The target was a DUF4783 domain-containing protein from Salinivirgaceae.

Target sequence: MLKQIGTVLLLITAFHLHSQTALEMPKKLDLGIKKGDASIVARFFNENLEMAIEGDENIYSARQAEFVLQKFFRAHKPKSFYINHQGGKTNTSYIIGTLSTENGSFKMILLLKKSDISVKIHQLRIENE

Starting nanobody, numbered sequentially along the chain: QVQLQQSGGGLVQAGGSLRLSCAASGRTSSISVSGWFRQAPGKEREFVGGISWKSGRTTYADSVRGRFTISRDDAKATVYLQMNSLKPEDTAVYYCATREKFEGAPGPFGDYIWGQGTQVTVSS

Predicted complex (target, then binder):
């Protein structure tokens, strides 16, 4: 009886710990990056976000950020995206990945935040490897 | 650190113009981006426009594009918002914001440093 109660408690605590892991990257966002589809990625943009390409940082509206990202993807067609590191908390995720393109590799850094409704990109950085 | 002091603003009739200033002091060489935001009574703070300190490229919200212009004076570490063809809908408290350069290890970007705010009132 005591051993069975201990087993249930372990399962409950493990479940609670698992439910408090970092905010996961949405599968559709990952697909949008891998396909180089700026319109899919832009569905996750916050109303405004910080975006930096090769150290040139600015604050963009979602629409302007989509245009900038589309230009980048046209110049550097993605082949694969590999997540090197993911950290954060229940409502926040900080993602570092390698974007391999037809003409170079890039470090891609995303800050994701979850609101009551959805997951949004608040920061996007792309740097040459 | 970096401190921001705003100036300009006031009351203007619809169709008029105003110029806001945002002077930075302290470690101004660390600034990477500046922006203008506004907040009308009872509404969320909204983006107006931004400027890169590296390239000088400007960006604008759709609601102000073509009417507002952001510029900077590197020597004075000052950013300006020139507001033309003002509408009653532009009535708000306007805030400048800056962020320092992202440096080193992977992690969240730094927080914005905010100016004190400047009231702009556009009457019909």
């Amino acid at each position: 009886m005591l051993k069975q109660i201990g087993t249930v408690l372990l399962l409950i605590t493990a479940f609670h710990l698992h439910s408090q892991t970092a905010l996961e990257m949405p599968k559709k966002l990952d697909l949008g990056i891998k396909k180089g589809d700026a319109s899919i990625v832009a569905r996750f943009f916050n109303e405004n976000l910080e975006m930096a390409i090769e150290g040139d940082e600015n604050i963009y509206s979602a629409r302007q950020a989509e245009f900038v990202l589309q230009k980048f993807f046209r110049a550097h067609k993605p082949k694969s995206f590999y997540i090197n590191h993911q950290g954060g908390k229940t409502n926040t995720s900080y993602i570092i990945g390698t974007l391999s393109t037809e003409n170079g590799s890039f470090k891609m850094i995303l800050l994701l935040k979850k609101s009551d409704i959805s997951v949004k990109i608040h920061q996007l950085r792309i740097e040459n490897e | 650190q970096v401190q921001l002091q705003q100036s300009g603003g006031g009351l203007v009739q619809a169709g008029g113009s105003l110029r806001l200033s945002c002077a930075a002091s302290g470690r101004t060489s660390s600034i990477s981006v500046s922006g203008w935001f506004r907040q009308a009574p009872g509404k969320e703070r909204e983006f107006v426009g931004g400027i890169s300190w590296k390239s000088g490229r400007t960006t604008y919200a759709d609601s102000v594009r073509g009417r507002f212009t952001i510029s900077r004076d590197d020597a004075k570490a000052t950013v300006y918002l020139q507001m033309n063809s003002l509408k009653p809908e532009d009535t708000a408290v306007y805030y400048c914001a800056t962020r320092e350069k992202f440096e080193g290890a992977p992690g969240p970007f730094g927080d914005y440093i905010w100016g004190q705010g400047t009231q702009v009132t556009v009457s019909s």

However plausible, the structures and binding effects below were all computed, not measured.

Mutant Ser34 to Asp with Ser55 to Met; predicted target binding greatly diminished from the starting design, the first incumbent. Ser34 in CDR1 had grazed the target's Ile59, and Ser55 in CDR2 had hydrogen-bonded to its Asp56. The variant could not be placed reliably. A carboxylate beside a hydrophobic residue or the loss of the hydroxyl could each have been responsible.

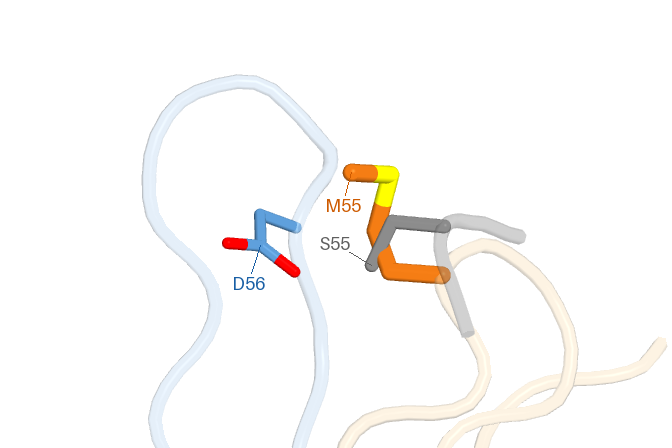
Ser55 to Met beside the target's Asp56, with the old side chain gray, the new one orange and target residues blue. These views use one predicted model apiece and draw its polar contacts as dashes; the text goes by what most predictions agree on, which may be fewer bonds.

The variant with Thr59 to Ile and Phe109 to Thr probably bound the target worse, by prediction. In CDR2, isoleucine kept contact with the target's Tyr60 and reached Asn58, but lacked threonine's hydrogen bond to the target's Ile59 backbone. In CDR3, position 109 traded packing against the target's Gln123 for a backbone hydrogen bond to Lys113. The binder's Asp111 gained a salt bridge to that lysine, while its Lys54 lost a hydrogen bond to the target's Glu54 backbone. The gains apparently did not cover the losses.

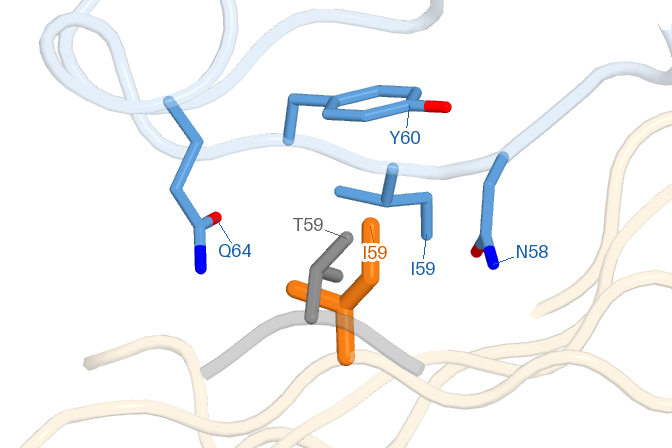
Thr59 to Ile with the target's Asn58, Ile59, Tyr60 and Gln64.

Summary for Ile51 to Leu with Glu103 to Pro: a predicted improvement, and the new incumbent. Position 51 in CDR2 kept its backbone hydrogen bond to the target's Asn58, and position 103 in CDR3 made no lasting contact either way. Framework Phe47 gained the target's Ser61, while the binder's Phe37, Lys54 and Phe102 lost contacts. This did not explain the gain. Proline might have stiffened the loop or usefully removed a negative charge near an acidic surface.

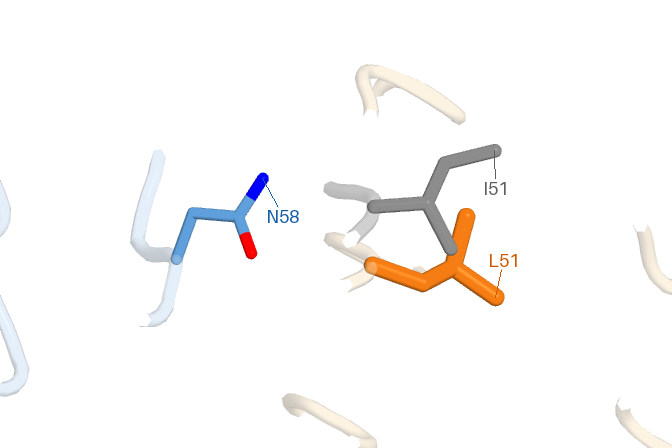
Ile51 to Leu beside the target's Asn58.

The effect of Gly50 to Tyr with Gly107 to Leu on binding, judged against the incumbent, was a large predicted reduction. Gly50 in CDR2 had lain lightly against the target's Asn58 and Ile59, and Gly107 in CDR3 against its Tyr94. No dependable complex emerged. Either glycine may have allowed a close approach or a backbone shape that a bulky residue could not.

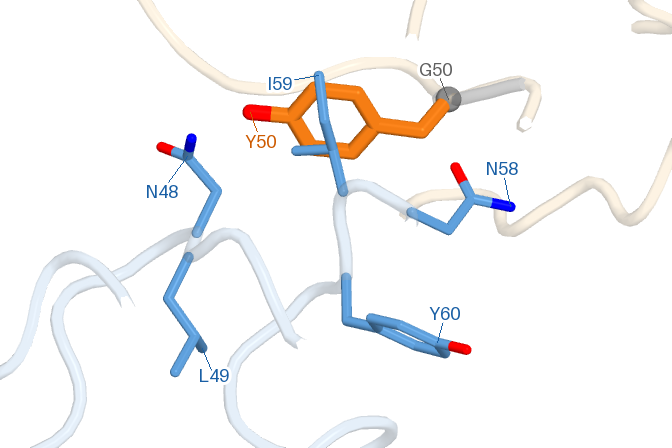
Gly50 to Tyr, laid onto the incumbent's pose, with the target's Asn48, Asn58, Ile59 and Tyr60.

Mutant Ser52 to Tyr with Lys54 to Gly; modelled binding sharply diminished. Ser52 in CDR2 had hydrogen-bonded to the target's Asp56 and the backbone of Glu57 while resting against Asn58. Lys54 had only brushed the target's Gly55 and Asp56. The variant's position was uncertain. Tyrosine's hydroxyl sits much farther out than serine's and probably could not make the same bonds, though losing the lysine may also have mattered.

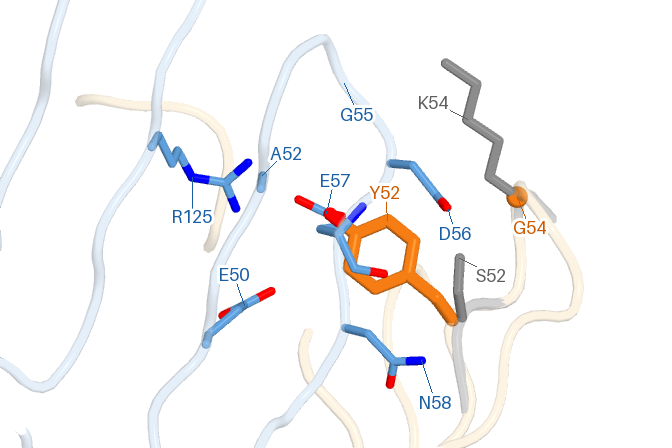
Ser52 to Tyr and Lys54 to Gly, laid onto the incumbent's pose, near the target's Gly55, Asp56, Glu57 and Asn58.

The Gly50 to Leu variant was predicted to bind the target far worse. Glycine's faint contact with the target's Asn58 and Ile59 gave way to a complex that could not be modelled with confidence. This edit stood alone and agreed with the tyrosine variant, suggesting that the target's strand passed too close to admit a large side chain.

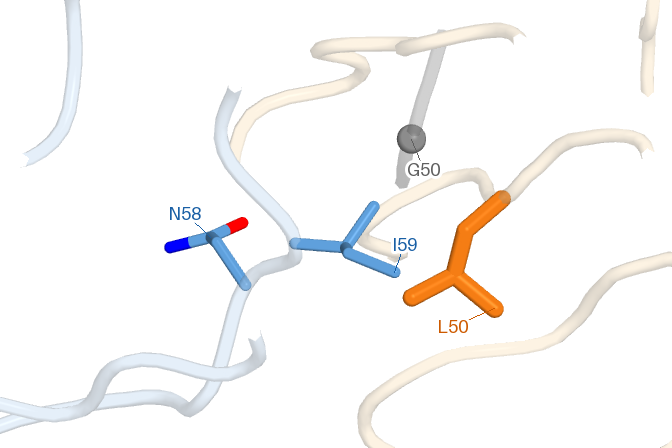
Gly50 to Leu with the target's Asn58 and Ile59.

Summary for Ser52 to Leu with Pro106 to Val: a large predicted setback. Leucine had no hydroxyl for Ser52's bonds to the target's Asp56 and Glu57, and valine replaced a rigid CDR3 residue that had leaned on the target's Ile96. No reliable placement was found. Suspicion fell again on position 52, without clearing the other edit.

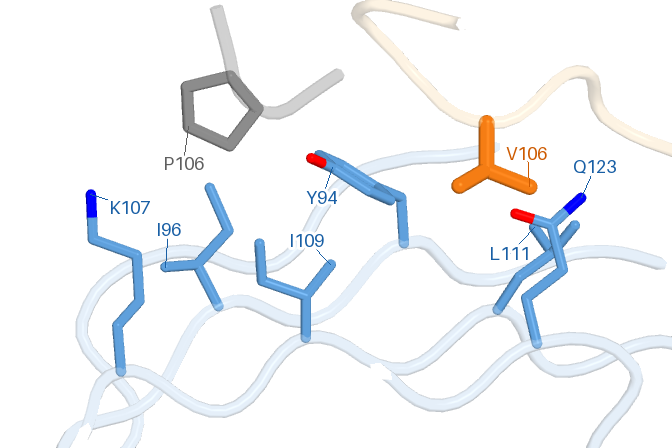
Pro106 to Val, laid onto the incumbent's pose, with the target's Tyr94, Ile96, Ile109 and Leu111.

The computed effect of Tyr112 to Arg on binding was an improvement, and this variant became the incumbent. The CDR3 tyrosine had rested against the target's Ile59. Arginine instead hydrogen-bonded to the target's Asn48 and formed a salt bridge with Glu50. Its long, positive side chain appeared to suit this polar, acidic patch well enough to outweigh the lost packing, both here and between the binder's Ser32 and the target's Glu57.

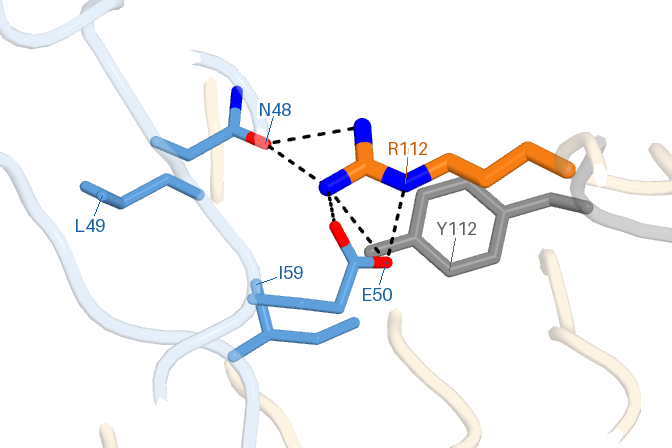
Tyr112 to Arg with the target's Asn48, Leu49, Glu50 and Ile59.

Mutant Val33 to Ser; expected binding greatly diminished. Valine in CDR1 had lain across the target's Glu57, Asn58 and Ile59. Serine reached only Glu57, though it added a hydrogen bond there, and the binder's Lys54 recovered its bond to the target's Glu54 backbone. Extra hydrogen bonds were not enough, perhaps because a hydroxyl was costly to bury where a nonpolar group had been.

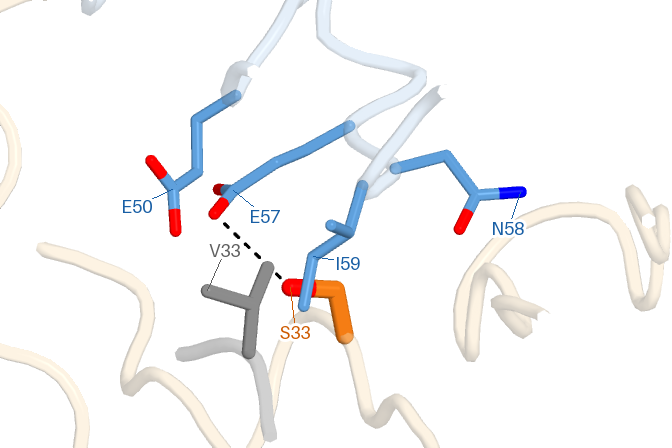
Val33 to Ser with the target's Glu50, Glu57, Asn58 and Ile59.

The variant with Leu51 to Ile and Arg57 to Ser was predicted to bind about equally, and the incumbent stayed. Both CDR2 positions hydrogen-bonded to the target's Asn58 through their backbones, before and after, which probably explained the tolerance. Reverting position 51 without apparent cost also hinted that Pro103 had supplied the earlier gain, although no variant isolated it.

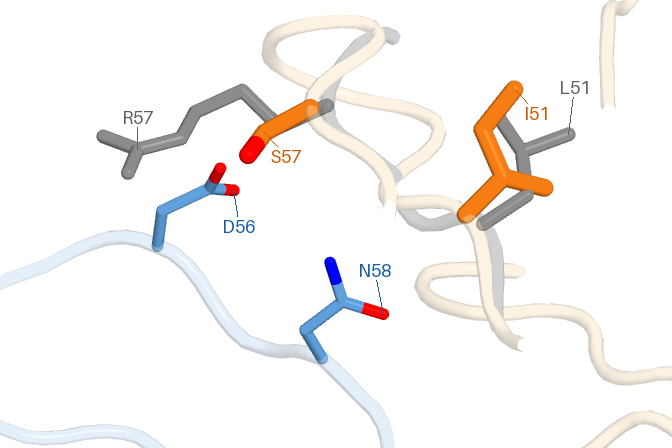
Arg57 to Ser and Leu51 to Ile near the target's Asp56 and Asn58.

Summary for Val33 to Ala with Ser34 to Thr: a computed improvement, carried forward as the incumbent. Alanine kept the target's Glu57 and Asn58 but let go of Ile59, which Thr34 only skimmed, as serine had. The binder's Ser32 exchanged its hydrogen bond to the target's Glu57 for packing. These contacts did not explain the gain or assign it to either edit. They did suggest that Ser33 had suffered from its polarity or from losing Asn58, more than from losing Ile59.

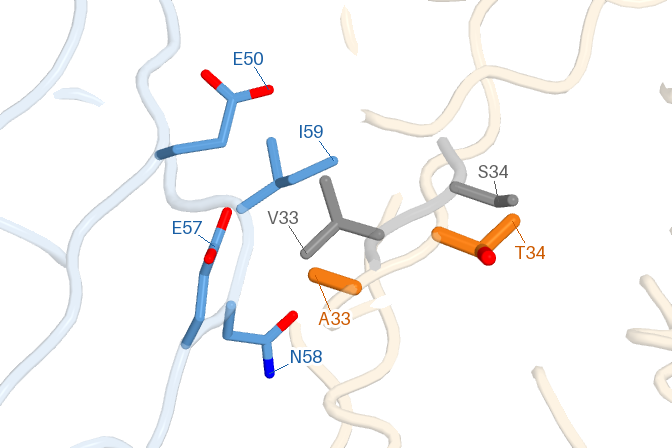
Val33 to Ala and Ser34 to Thr with the target's Glu50, Glu57, Asn58 and Ile59.

The modelled effect of Thr59 to Tyr with Pro106 to Phe, against the incumbent, was a large reduction in binding. Tyrosine touched the target's Tyr60 and Gln64 but, like isoleucine earlier, gave up the hydrogen bond to the target's Ile59 backbone. Phe106 lay against the target's Tyr94, whereas proline had been loosely near Ile96 and Ile109. The binder's Ser32, Lys54 and Phe109 gained contacts, yet these seemingly could not offset the missing bond or an altered CDR3.

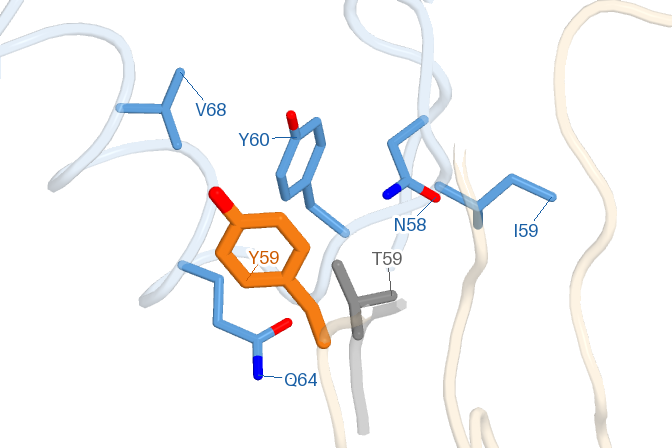
Thr59 to Tyr with the target's Asn58, Ile59, Tyr60, Gln64 and Val68.

Mutant Gly110 to Thr; predicted binding preserved, and the incumbent retained. Both residues made only glancing contact with the target's Gln123. Unlike Gly50, this CDR3 glycine seemed to have room for a side chain, though threonine found nothing to gain.

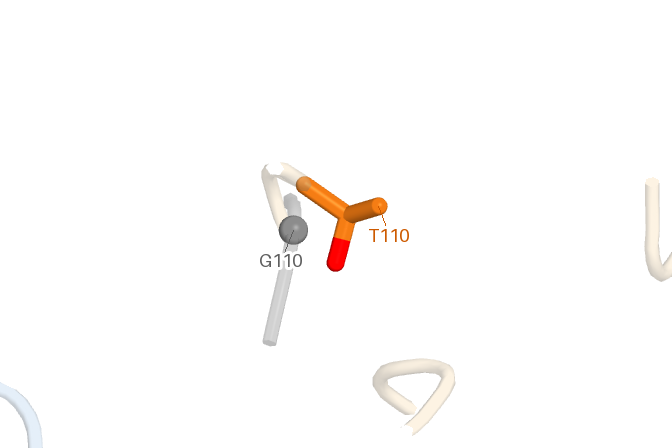
Gly110 to Thr, with no target residue close enough to be drawn.

The variant with Ser52 to Tyr and Arg99 to Asn was expected to bind far worse. Besides replacing Ser52, with its bonds to the target's Asp56 and Glu57, it removed a CDR3 arginine that had formed a salt bridge with the target's Glu50 and touched Gln123. No trustworthy complex resulted. Short, neutral asparagine could not supply that charge, but the change at position 52 might have been damaging enough alone.

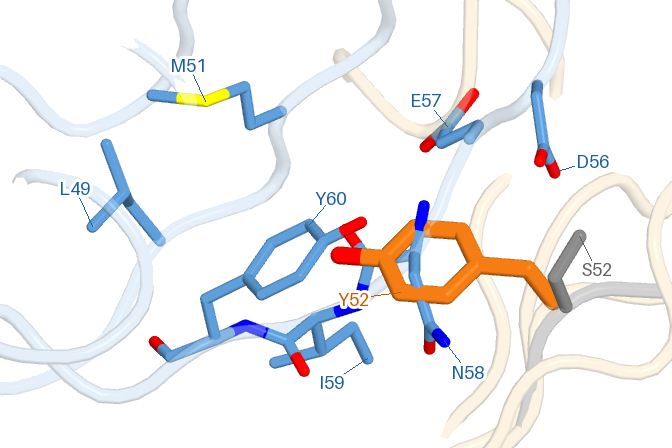
Ser52 to Tyr, laid onto the incumbent's pose, with the target's Asp56, Glu57, Asn58 and Ile59.

Summary for Ser52 to Thr with Arg57 to Val: a severe predicted setback. Ser52 had engaged the target's Asp56, Glu57 and Asn58, and Arg57 had bonded to Asn58 through its backbone. The variant had no well-defined placement. Threonine kept a hydroxyl, so its extra methyl may have crowded the site, though branched valine could also have disturbed the loop.

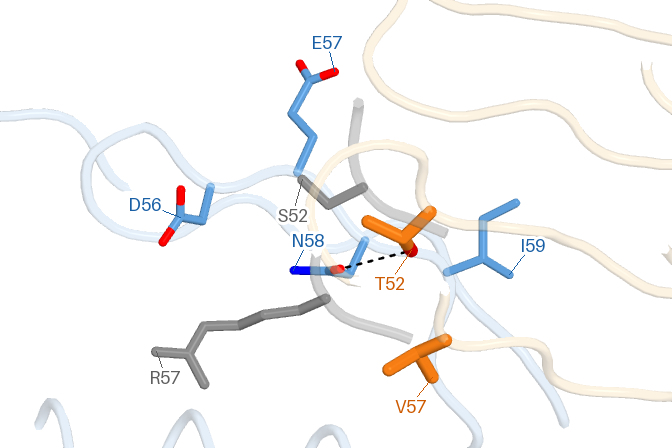
Ser52 to Thr and Arg57 to Val with the target's Asp56, Glu57, Asn58 and Ile59.

The predicted effect of Ser32 to Ala with Phe109 to Leu was neutral, leaving the incumbent in place. Alanine sat against the target's Glu57 as serine had, so the CDR1 hydroxyl looked dispensable. Phe109 had made a backbone hydrogen bond to the target's Gln123 and leaned on Arg125, whereas leucine settled against Tyr94. One set of CDR3 contacts apparently substituted for another.

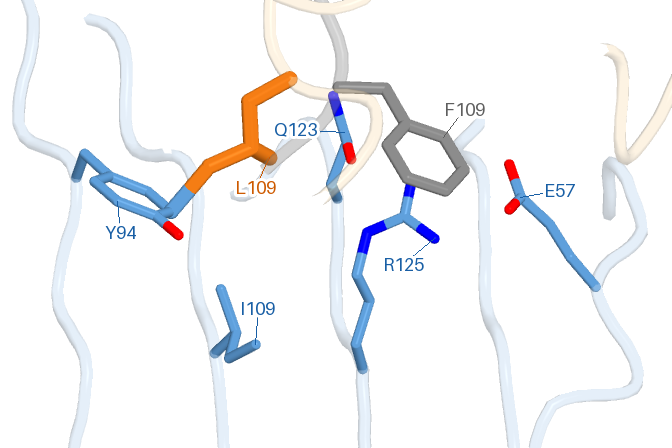
Phe109 to Leu with the target's Tyr94, Ile109, Gln123 and Arg125.

Mutant Ser52 to Thr with Arg57 to Tyr; computed binding greatly diminished. The complex was again too uncertain to show what became of the CDR2 bonds to the target's Asp56, Glu57 and Asn58. Since position 57 had accepted serine, and every variant replacing Ser52 had fared badly, Thr52 was the likelier cause, although it was never tested alone.

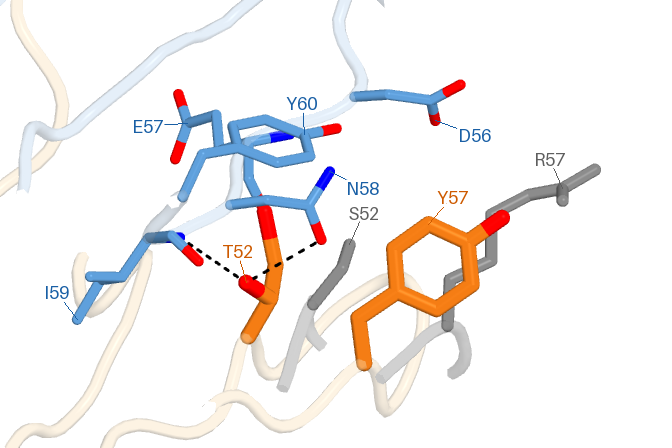
Ser52 to Thr and Arg57 to Tyr with the target's Asp56, Glu57, Asn58, Ile59 and Tyr60.

The best design overall carried Val33 to Ala, Ser34 to Thr, Ile51 to Leu, Glu103 to Pro and Tyr112 to Arg. It was predicted to bind far better than the start, with a confidently modelled interface.

Final sequence: QVQLQQSGGGLVQAGGSLRLSCAASGRTSSISATGWFRQAPGKEREFVGGLSWKSGRTTYADSVRGRFTISRDDAKATVYLQMNSLKPEDTAVYYCATREKFPGAPGPFGDRIWGQGTQVTVSS

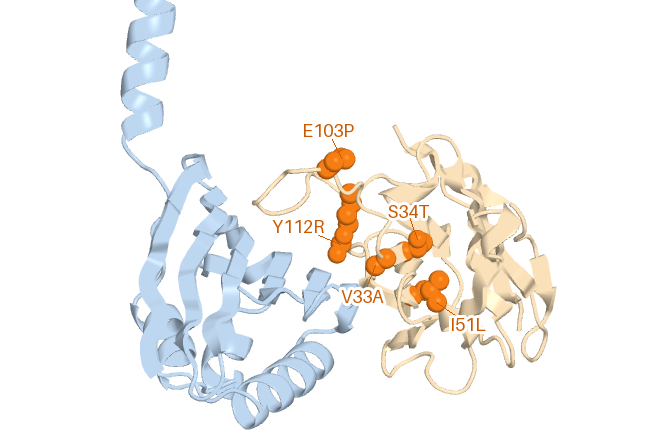
The final complex, with the target pale blue, the binder pale orange and side chains that differ from the start as orange spheres.

The predictions favored a binder that closely followed the target's strand from Asp56 to Tyr60. In CDR2, that meant glycine at 50 for clearance, serines at 52 and 55 to bond with the target's Asp56, and threonine at 59 to bond with its backbone. Positions 51 and 57 held the target's Asn58 through their own backbones and allowed some variation. A small nonpolar residue suited position 33, while framework Phe37 and Phe47 covered the target's Ile59. In CDR3, arginines at 99 and 112 paired with the target's Glu50, the latter being the only gain traced to a single edit. Pro108 and a large hydrophobic residue at 109 met the target's face around Tyr94 and Arg125.

The clearest things to avoid were bulk at 50 and serine at 33. On the less direct evidence of paired edits, the predictions also disfavored anything larger than serine at 52 and the replacement of Thr59 or Pro106.